# Editing a minibinder against RecX

A phenylalanine on one helix of RecX sits between the two helices of a designed minibinder, with a tryptophan, methionines and several basic side chains nearby. The target is the regulatory protein RecX from Bacteroidota, possibly a single domain of it, and the binder has 67 residues. Every structure and binding effect described here is a computational prediction, with no measurement behind it.

Target sequence: MELNQDQKIAYDKAAFLCSRSEHCSSEIQEKLKVWGLPAEDSEPVIEKLIAEKYLDDERFARAYAKDKFRFNHWGKQKIAFMLRSKNIPSEITGLALEEIEDEGYLEVLRRLMTDKEKSIKAKDQYDKRNKLMRFAMGRGFESSQIYAVLKELGI

Starting binder: SEEELKEELEEIDKIQDKIGELFLKLNAGGEEMSEEEIEEAKRELAEAIETEEELEEKFMKHLMSQQ

That phenylalanine is the target's Phe81. In the starting model, the binder meets it with Phe23 from helix 1 and with Lys42, Leu45, Ala46 and Ile49 from helix 2. Helix 1 also runs past the target's Arg134, Met137 and Gly138, while helix 2 continues toward the target's Trp74 and Lys68. Each mutant is made from the best design so far, the incumbent, and compared with it.

## A46K

A46K gives a better predicted binder. Ala46, on binder helix 2, touches only the target's Phe81. Lysine keeps that contact and extends to the target's Ser85. The gain plausibly comes from its long hydrocarbon stem, which covers surface that a methyl group cannot reach. This mutant becomes the incumbent.

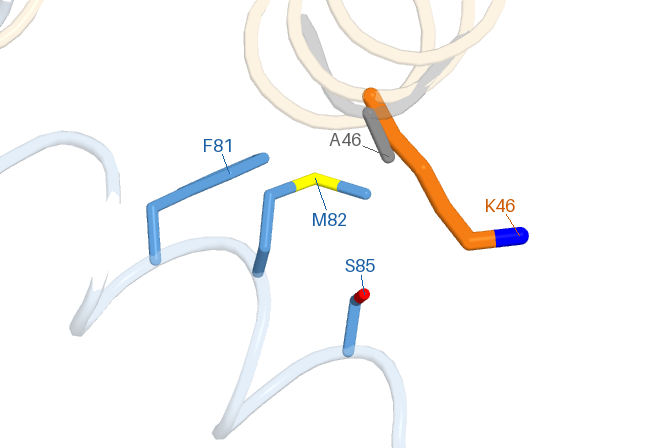
A46K beside the target's Phe81, Met82 and Ser85, with the old side chain in gray, the new one in orange and target residues in blue. In every panel, a dashed line is a polar contact in that particular model; the text counts only contacts that most of the models share.

## I49D

I49D is predicted to be severely damaging. The binder's Ile49, on helix 2, nestles among the target's Trp74, Lys78, Phe81 and Met82, and with aspartate there the model cannot place the binder reliably. A short, charged side chain would probably give up both hydrophobic packing and its own hydration in this largely nonpolar spot. Ile49 stays.

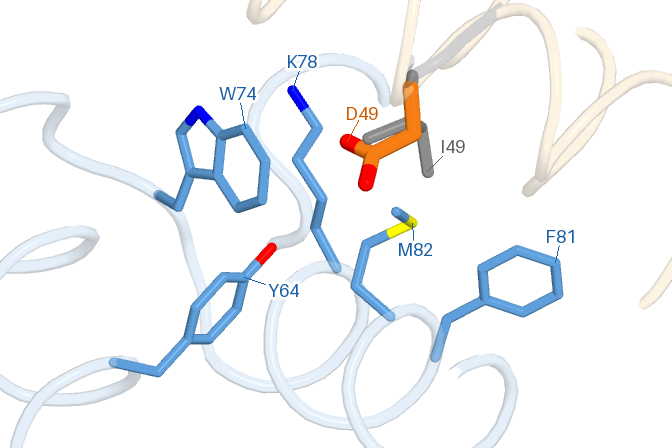
I49D laid onto the earlier design's pose, with the target's Tyr64, Trp74, Lys78, Phe81 and Met82.

## E53M

E53M is expected to enhance affinity. Glu53, on binder helix 2, forms a hydrogen bond with the target's Tyr64 and a salt bridge with Lys68, and rests against Trp74. Methionine gives up both polar links and keeps only the tryptophan contact. A flexible nonpolar chain against the indole ring seems to be worth more than those links, perhaps because they barely repay the cost of stripping water from a carboxylate. The incumbent is now A46K/E53M.

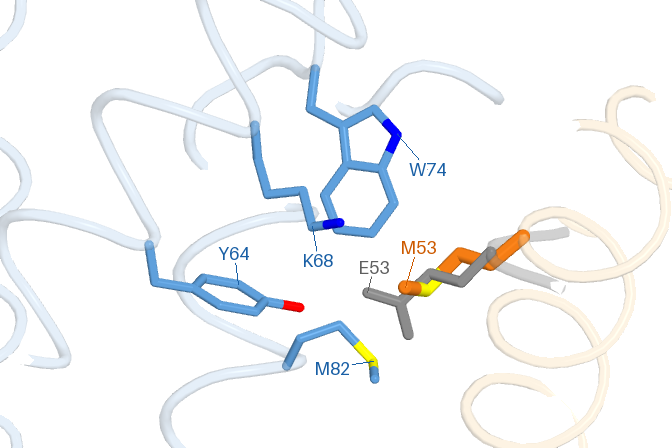
E53M with the target's Tyr64, Lys68, Trp74 and Met82.

## I19E

With I19E, the mutant is a poorer predicted binder. In the incumbent, Ile19 on helix 1 lies against the target's Gly138, where the lack of a side chain leaves the backbone open to close packing. Glutamate exchanges this contact for a salt bridge to the target's Lys78. The ion pair apparently does not make up for the lost nonpolar cover, and the edit is dropped.

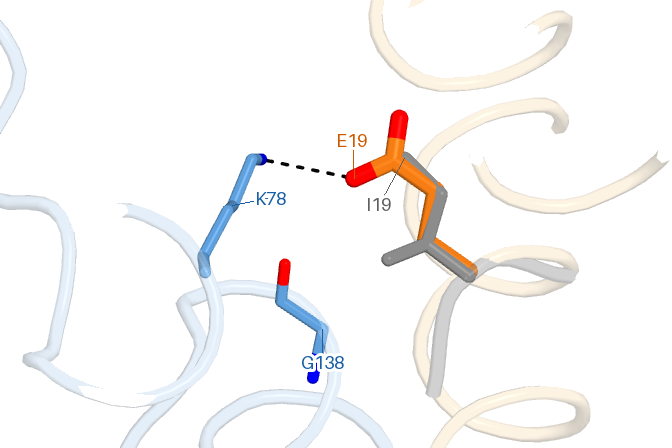
I19E with the target's Lys78 and Gly138.

## I19A

I19A is expected to reduce affinity sharply. Alanine at this binder position only grazes the target's Gly138, which isoleucine covers. Together with the glutamate mutant, this suggests a need for both reach and nonpolar character: glutamate has length and a salt bridge as partial compensation, while alanine leaves a gap. The incumbent keeps Ile19.

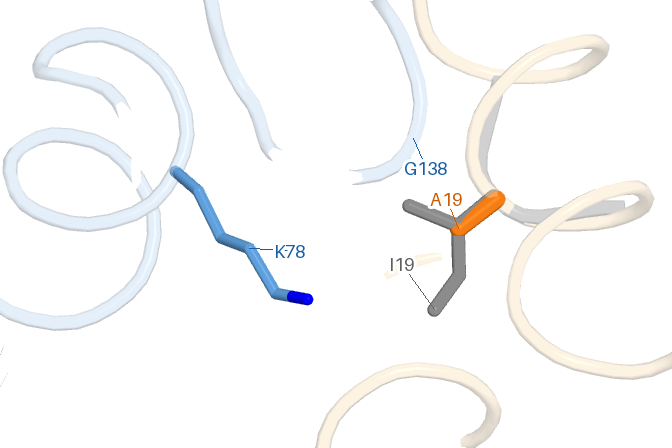
I19A with the target's Lys78 and Gly138.

## L45Q

L45Q is predicted to be very harmful. Leu45 on binder helix 2 leans on the target's Phe81, and so does the glutamine, so the contacts alone do not explain the loss. An amide may be a poor substitute for leucine's branched hydrocarbon next to the ring, or it may weaken packing between the binder's own helices. Leucine is retained.

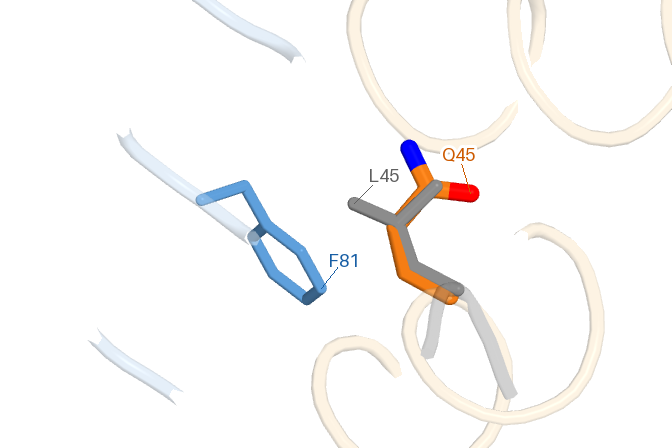
L45Q beside the target's Phe81.

## D17E

D17E is predicted to be tolerated, with essentially no change. Asp17 on binder helix 1 touches the target's Arg134 and forms a salt bridge with it, whereas the longer glutamate finds no lasting partner on the target. That the bridge can go at no apparent cost suggests it contributes little. With nothing gained, the incumbent stands.

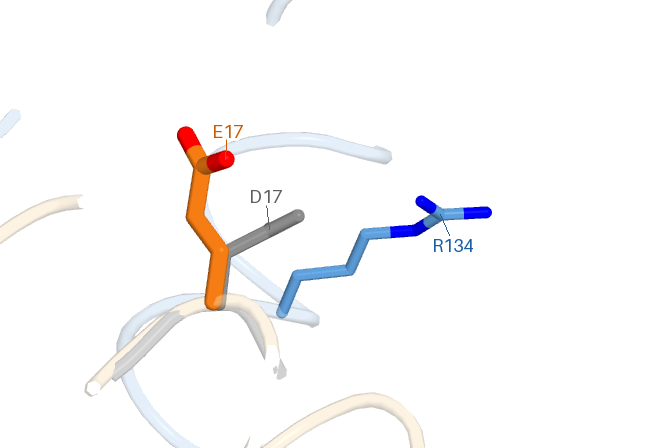
D17E beside the target's Arg134.

## E21D

The E21D edit is predicted to be harmless, though it brings no benefit. In the incumbent, Glu21 sits a helical turn from Asp17 and also lies against the target's Arg134, pairing with its charge. Aspartate keeps the salt bridge but loses the packing, and the binder's Asp17 loses its own bridge to the arginine. These charge pairs appear able to rearrange with little consequence. The edit is not carried forward.

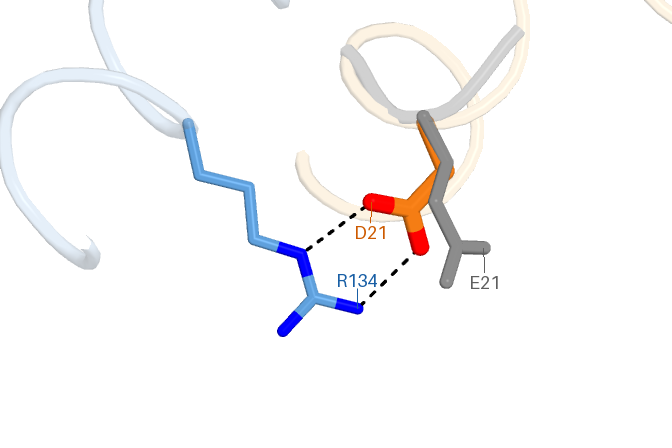
E21D beside the target's Arg134.

## F23Y

F23Y makes a far poorer predicted binder. Phe23 projects from binder helix 1 into a space lined by the target's Gln77, Lys78, Phe81 and Met137. Tyrosine adds only a hydroxyl, yet no trustworthy binding pose emerges. The likely reading is that the ring already fits closely, leaving the hydroxyl without room or a hydrogen-bonding partner. Phe23 remains.

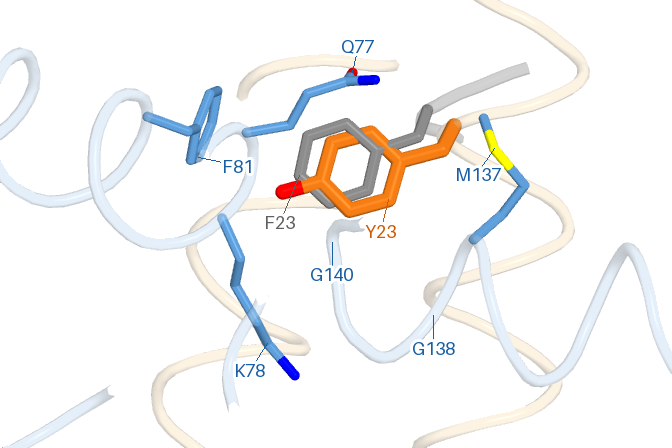
F23Y with the target's Gln77, Lys78, Phe81, Met137, Gly138 and Gly140.

## L45F

L45F is predicted to be highly damaging. The binder's Leu45 fits against the target's Phe81, but with a second aromatic ring in its place the arrangement of the complex becomes uncertain. Since polar glutamine also does badly here, the position seems to select for shape as well as hydrophobicity, and a rigid ring may simply be too bulky. The incumbent is unchanged.

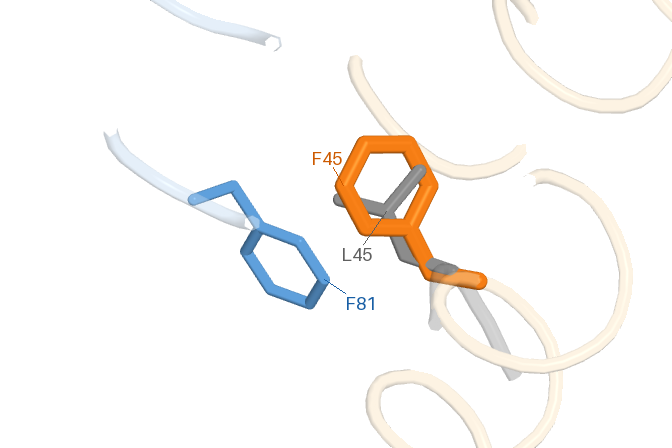
L45F beside the target's Phe81.

## K46R

K46R is expected to leave affinity about the same. Like the binder's Lys46, arginine lies along the target's Phe81 and Ser85, and it adds a hydrogen bond to the Ser85 backbone. The extra bond brings no evident advantage, which fits the idea that the long stem shared by both residues is what improves on alanine. Lysine is kept.

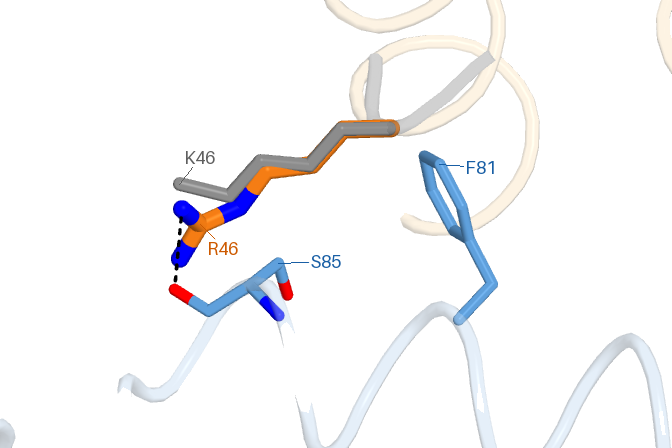
K46R with the target's Phe81 and Ser85.

## I49V

Affinity is expected to fall with I49V. Valine, one carbon smaller than the binder's Ile49, still reaches the target's Trp74, Lys78 and Met82 but no longer touches Phe81. The penalty is milder than with aspartate, consistent with a site that needs nonpolar character and also enough volume to fill it. Isoleucine stays in the incumbent.

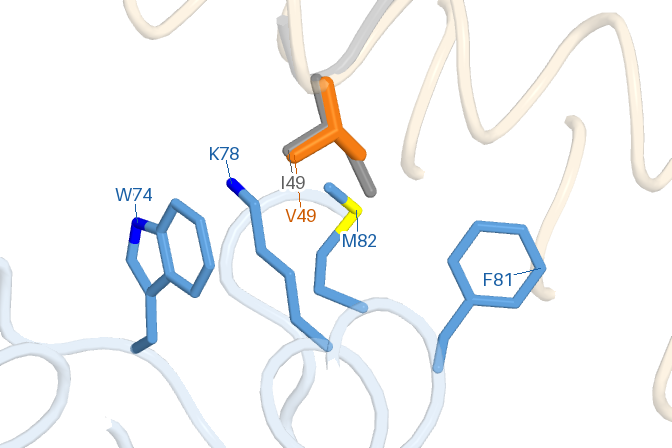
I49V with the target's Trp74, Lys78, Phe81 and Met82.

## G20S

G20S is predicted to be harmful. Gly20 on binder helix 1 just brushes the target's Arg134, Met137 and Gly138. Serine presses against Arg134 and Met137, but the binder's Phe23 loses its contact with Met137 and Asp17 loses its salt bridge to Arg134. Even a small side chain may act as a wedge where the two helices approach so closely. The edit is discarded.

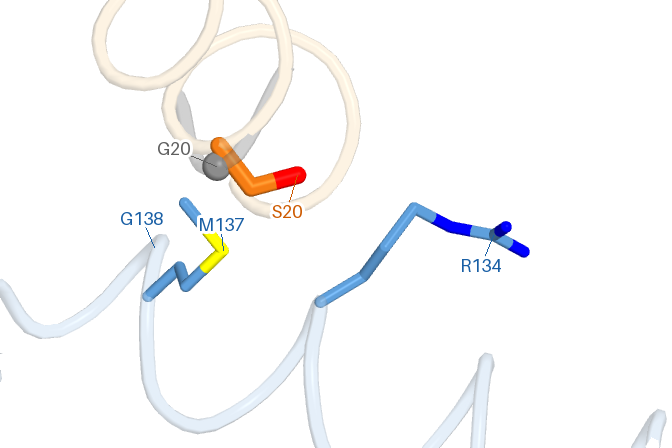
G20S with the target's Arg134, Met137 and Gly138.

## G20L

The G20L mutant is a much poorer predicted binder. Leucine makes full contact with the target's Arg134, Met137 and Gly138, which glycine only skims. Its neighbors on the binder pay for this: Ile19 comes off Gly138, Phe23 comes off Gln77, and the Asp17 bridge to Arg134 breaks. The penalty grows from serine to leucine, as it should if bulk here pushes helix 1 out of place. Gly20 is retained.

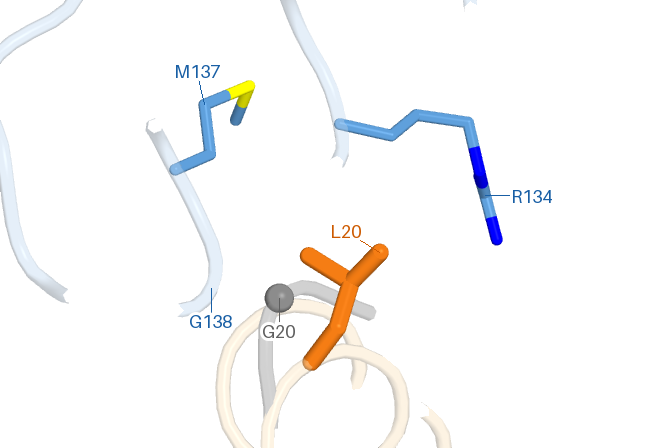
G20L with the target's Arg134, Met137 and Gly138.

## N27Q

N27Q is predicted to be tolerated, neither helping nor hurting. Asn27 on binder helix 1 forms a hydrogen bond with the target's Gln77, and the longer glutamine bonds to the target's Ser143 instead. One polar link replaces another, and the two appear to be of similar value. The incumbent keeps its asparagine.

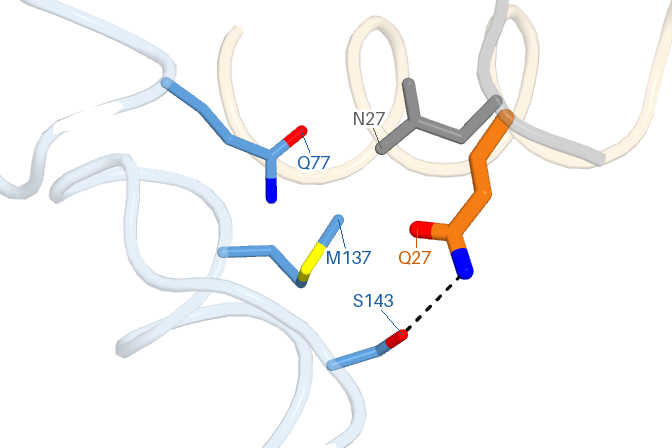
N27Q with the target's Gln77, Met137 and Ser143.

## E52K

A large drop in affinity is expected from E52K. Glu52 on binder helix 2 forms a salt bridge with the target's Lys78. With the charge reversed, the binder adopts a different pose, in which the new lysine makes only glancing contact with the target's Ser143 and Ser144. Repulsion from this basic part of the target probably disfavors the original arrangement. Glu52 stays.

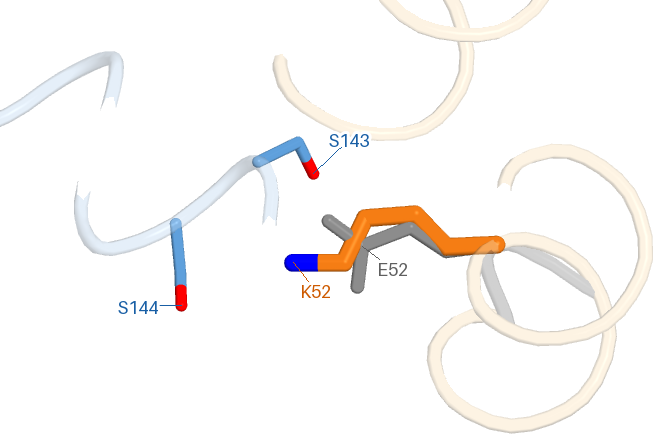
E52K with the old binder laid onto the new pose, showing the target's Ser143 and Ser144.

## M53K

M53K is predicted to be strongly harmful. The binder's Met53 rests on the target's Trp74, while lysine loses that contact and brings a positive charge close to the target's Lys68. The binder's Asp17 also loses its bridge to Arg134. Across the residues tried at position 53, the inference is that nonpolar packing serves best, a complementary charge less well, and a like charge poorly. Methionine is kept.

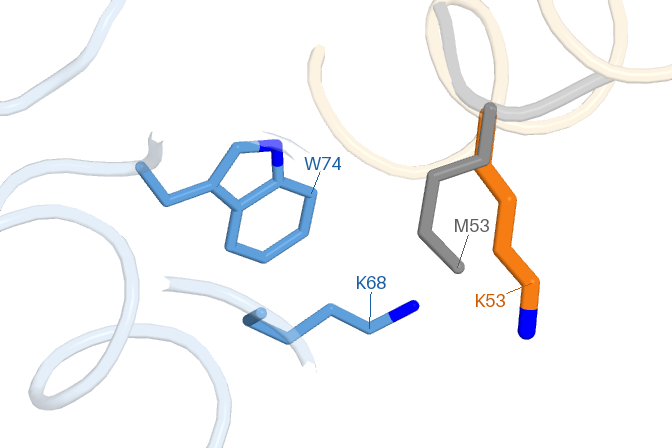
M53K with the target's Lys68 and Trp74.

## Q16N

Q16N is predicted to be advantageous. Gln16 on binder helix 1 hovers near the target's Arg134, Phe135, Gly138 and Arg139 without engaging them firmly. The shorter asparagine forms a hydrogen bond with the Phe135 backbone and settles against Gly138. Elsewhere, the binder's Glu52 and Glu56 gain salt bridges to the target's Arg139, while Asp17 loses its bridge to Arg134. The shorter amide may let both helices seat better, although the direct and indirect effects cannot be separated. This mutant becomes the incumbent.

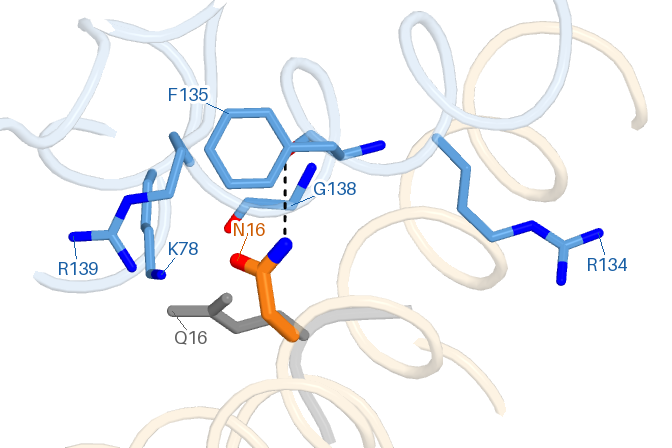
Q16N with the target's Lys78, Arg134, Phe135, Gly138 and Arg139.

## The resulting design

The best design overall is Q16N/A46K/E53M. It is a far better predicted binder than the starting design, and its interface is modelled with confidence.

Final binder: SEEELKEELEEIDKINDKIGELFLKLNAGGEEMSEEEIEEAKRELKEAIETEMELEEKFMKHLMSQQ

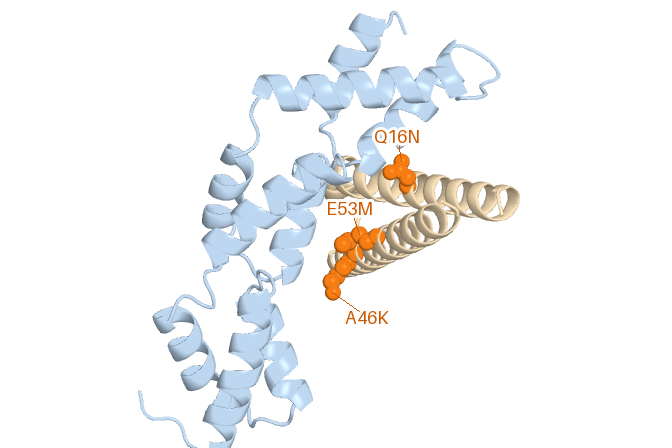
The whole final complex, with the target in pale blue, the binder in pale orange and the side chains that differ from the start as orange spheres.

## What RecX wants from a binder

The predictions favor a closely fitted nonpolar core around the target's Phe81, supplied by the binder's Phe23, Leu45 and Ile49. Every substitution tried at these positions is predicted to hurt, whether it adds polarity, adds bulk or removes a carbon. Around that core, they favor a long side chain such as lysine or arginine at binder position 46, reaching the target's Ser85, and methionine at position 53, against the target's Trp74.

Where binder helix 1 crosses the target's Met137 and Gly138, the predictions favor a close approach: isoleucine at position 19 to cover the target's glycine, glycine at position 20 to leave room, and asparagine at position 16 to bond with the Phe135 backbone.

Charge matters unevenly. An acid is favored at binder position 52, facing the target's Lys78 and Arg139, and a positive charge is best avoided at both 52 and 53. Binder positions 17, 21 and 27 accept the conservative swaps tried. Extra contacts are no guarantee of better predicted binding, and the models argue against gaining a salt bridge or a bulkier contact at the expense of packing that already fits.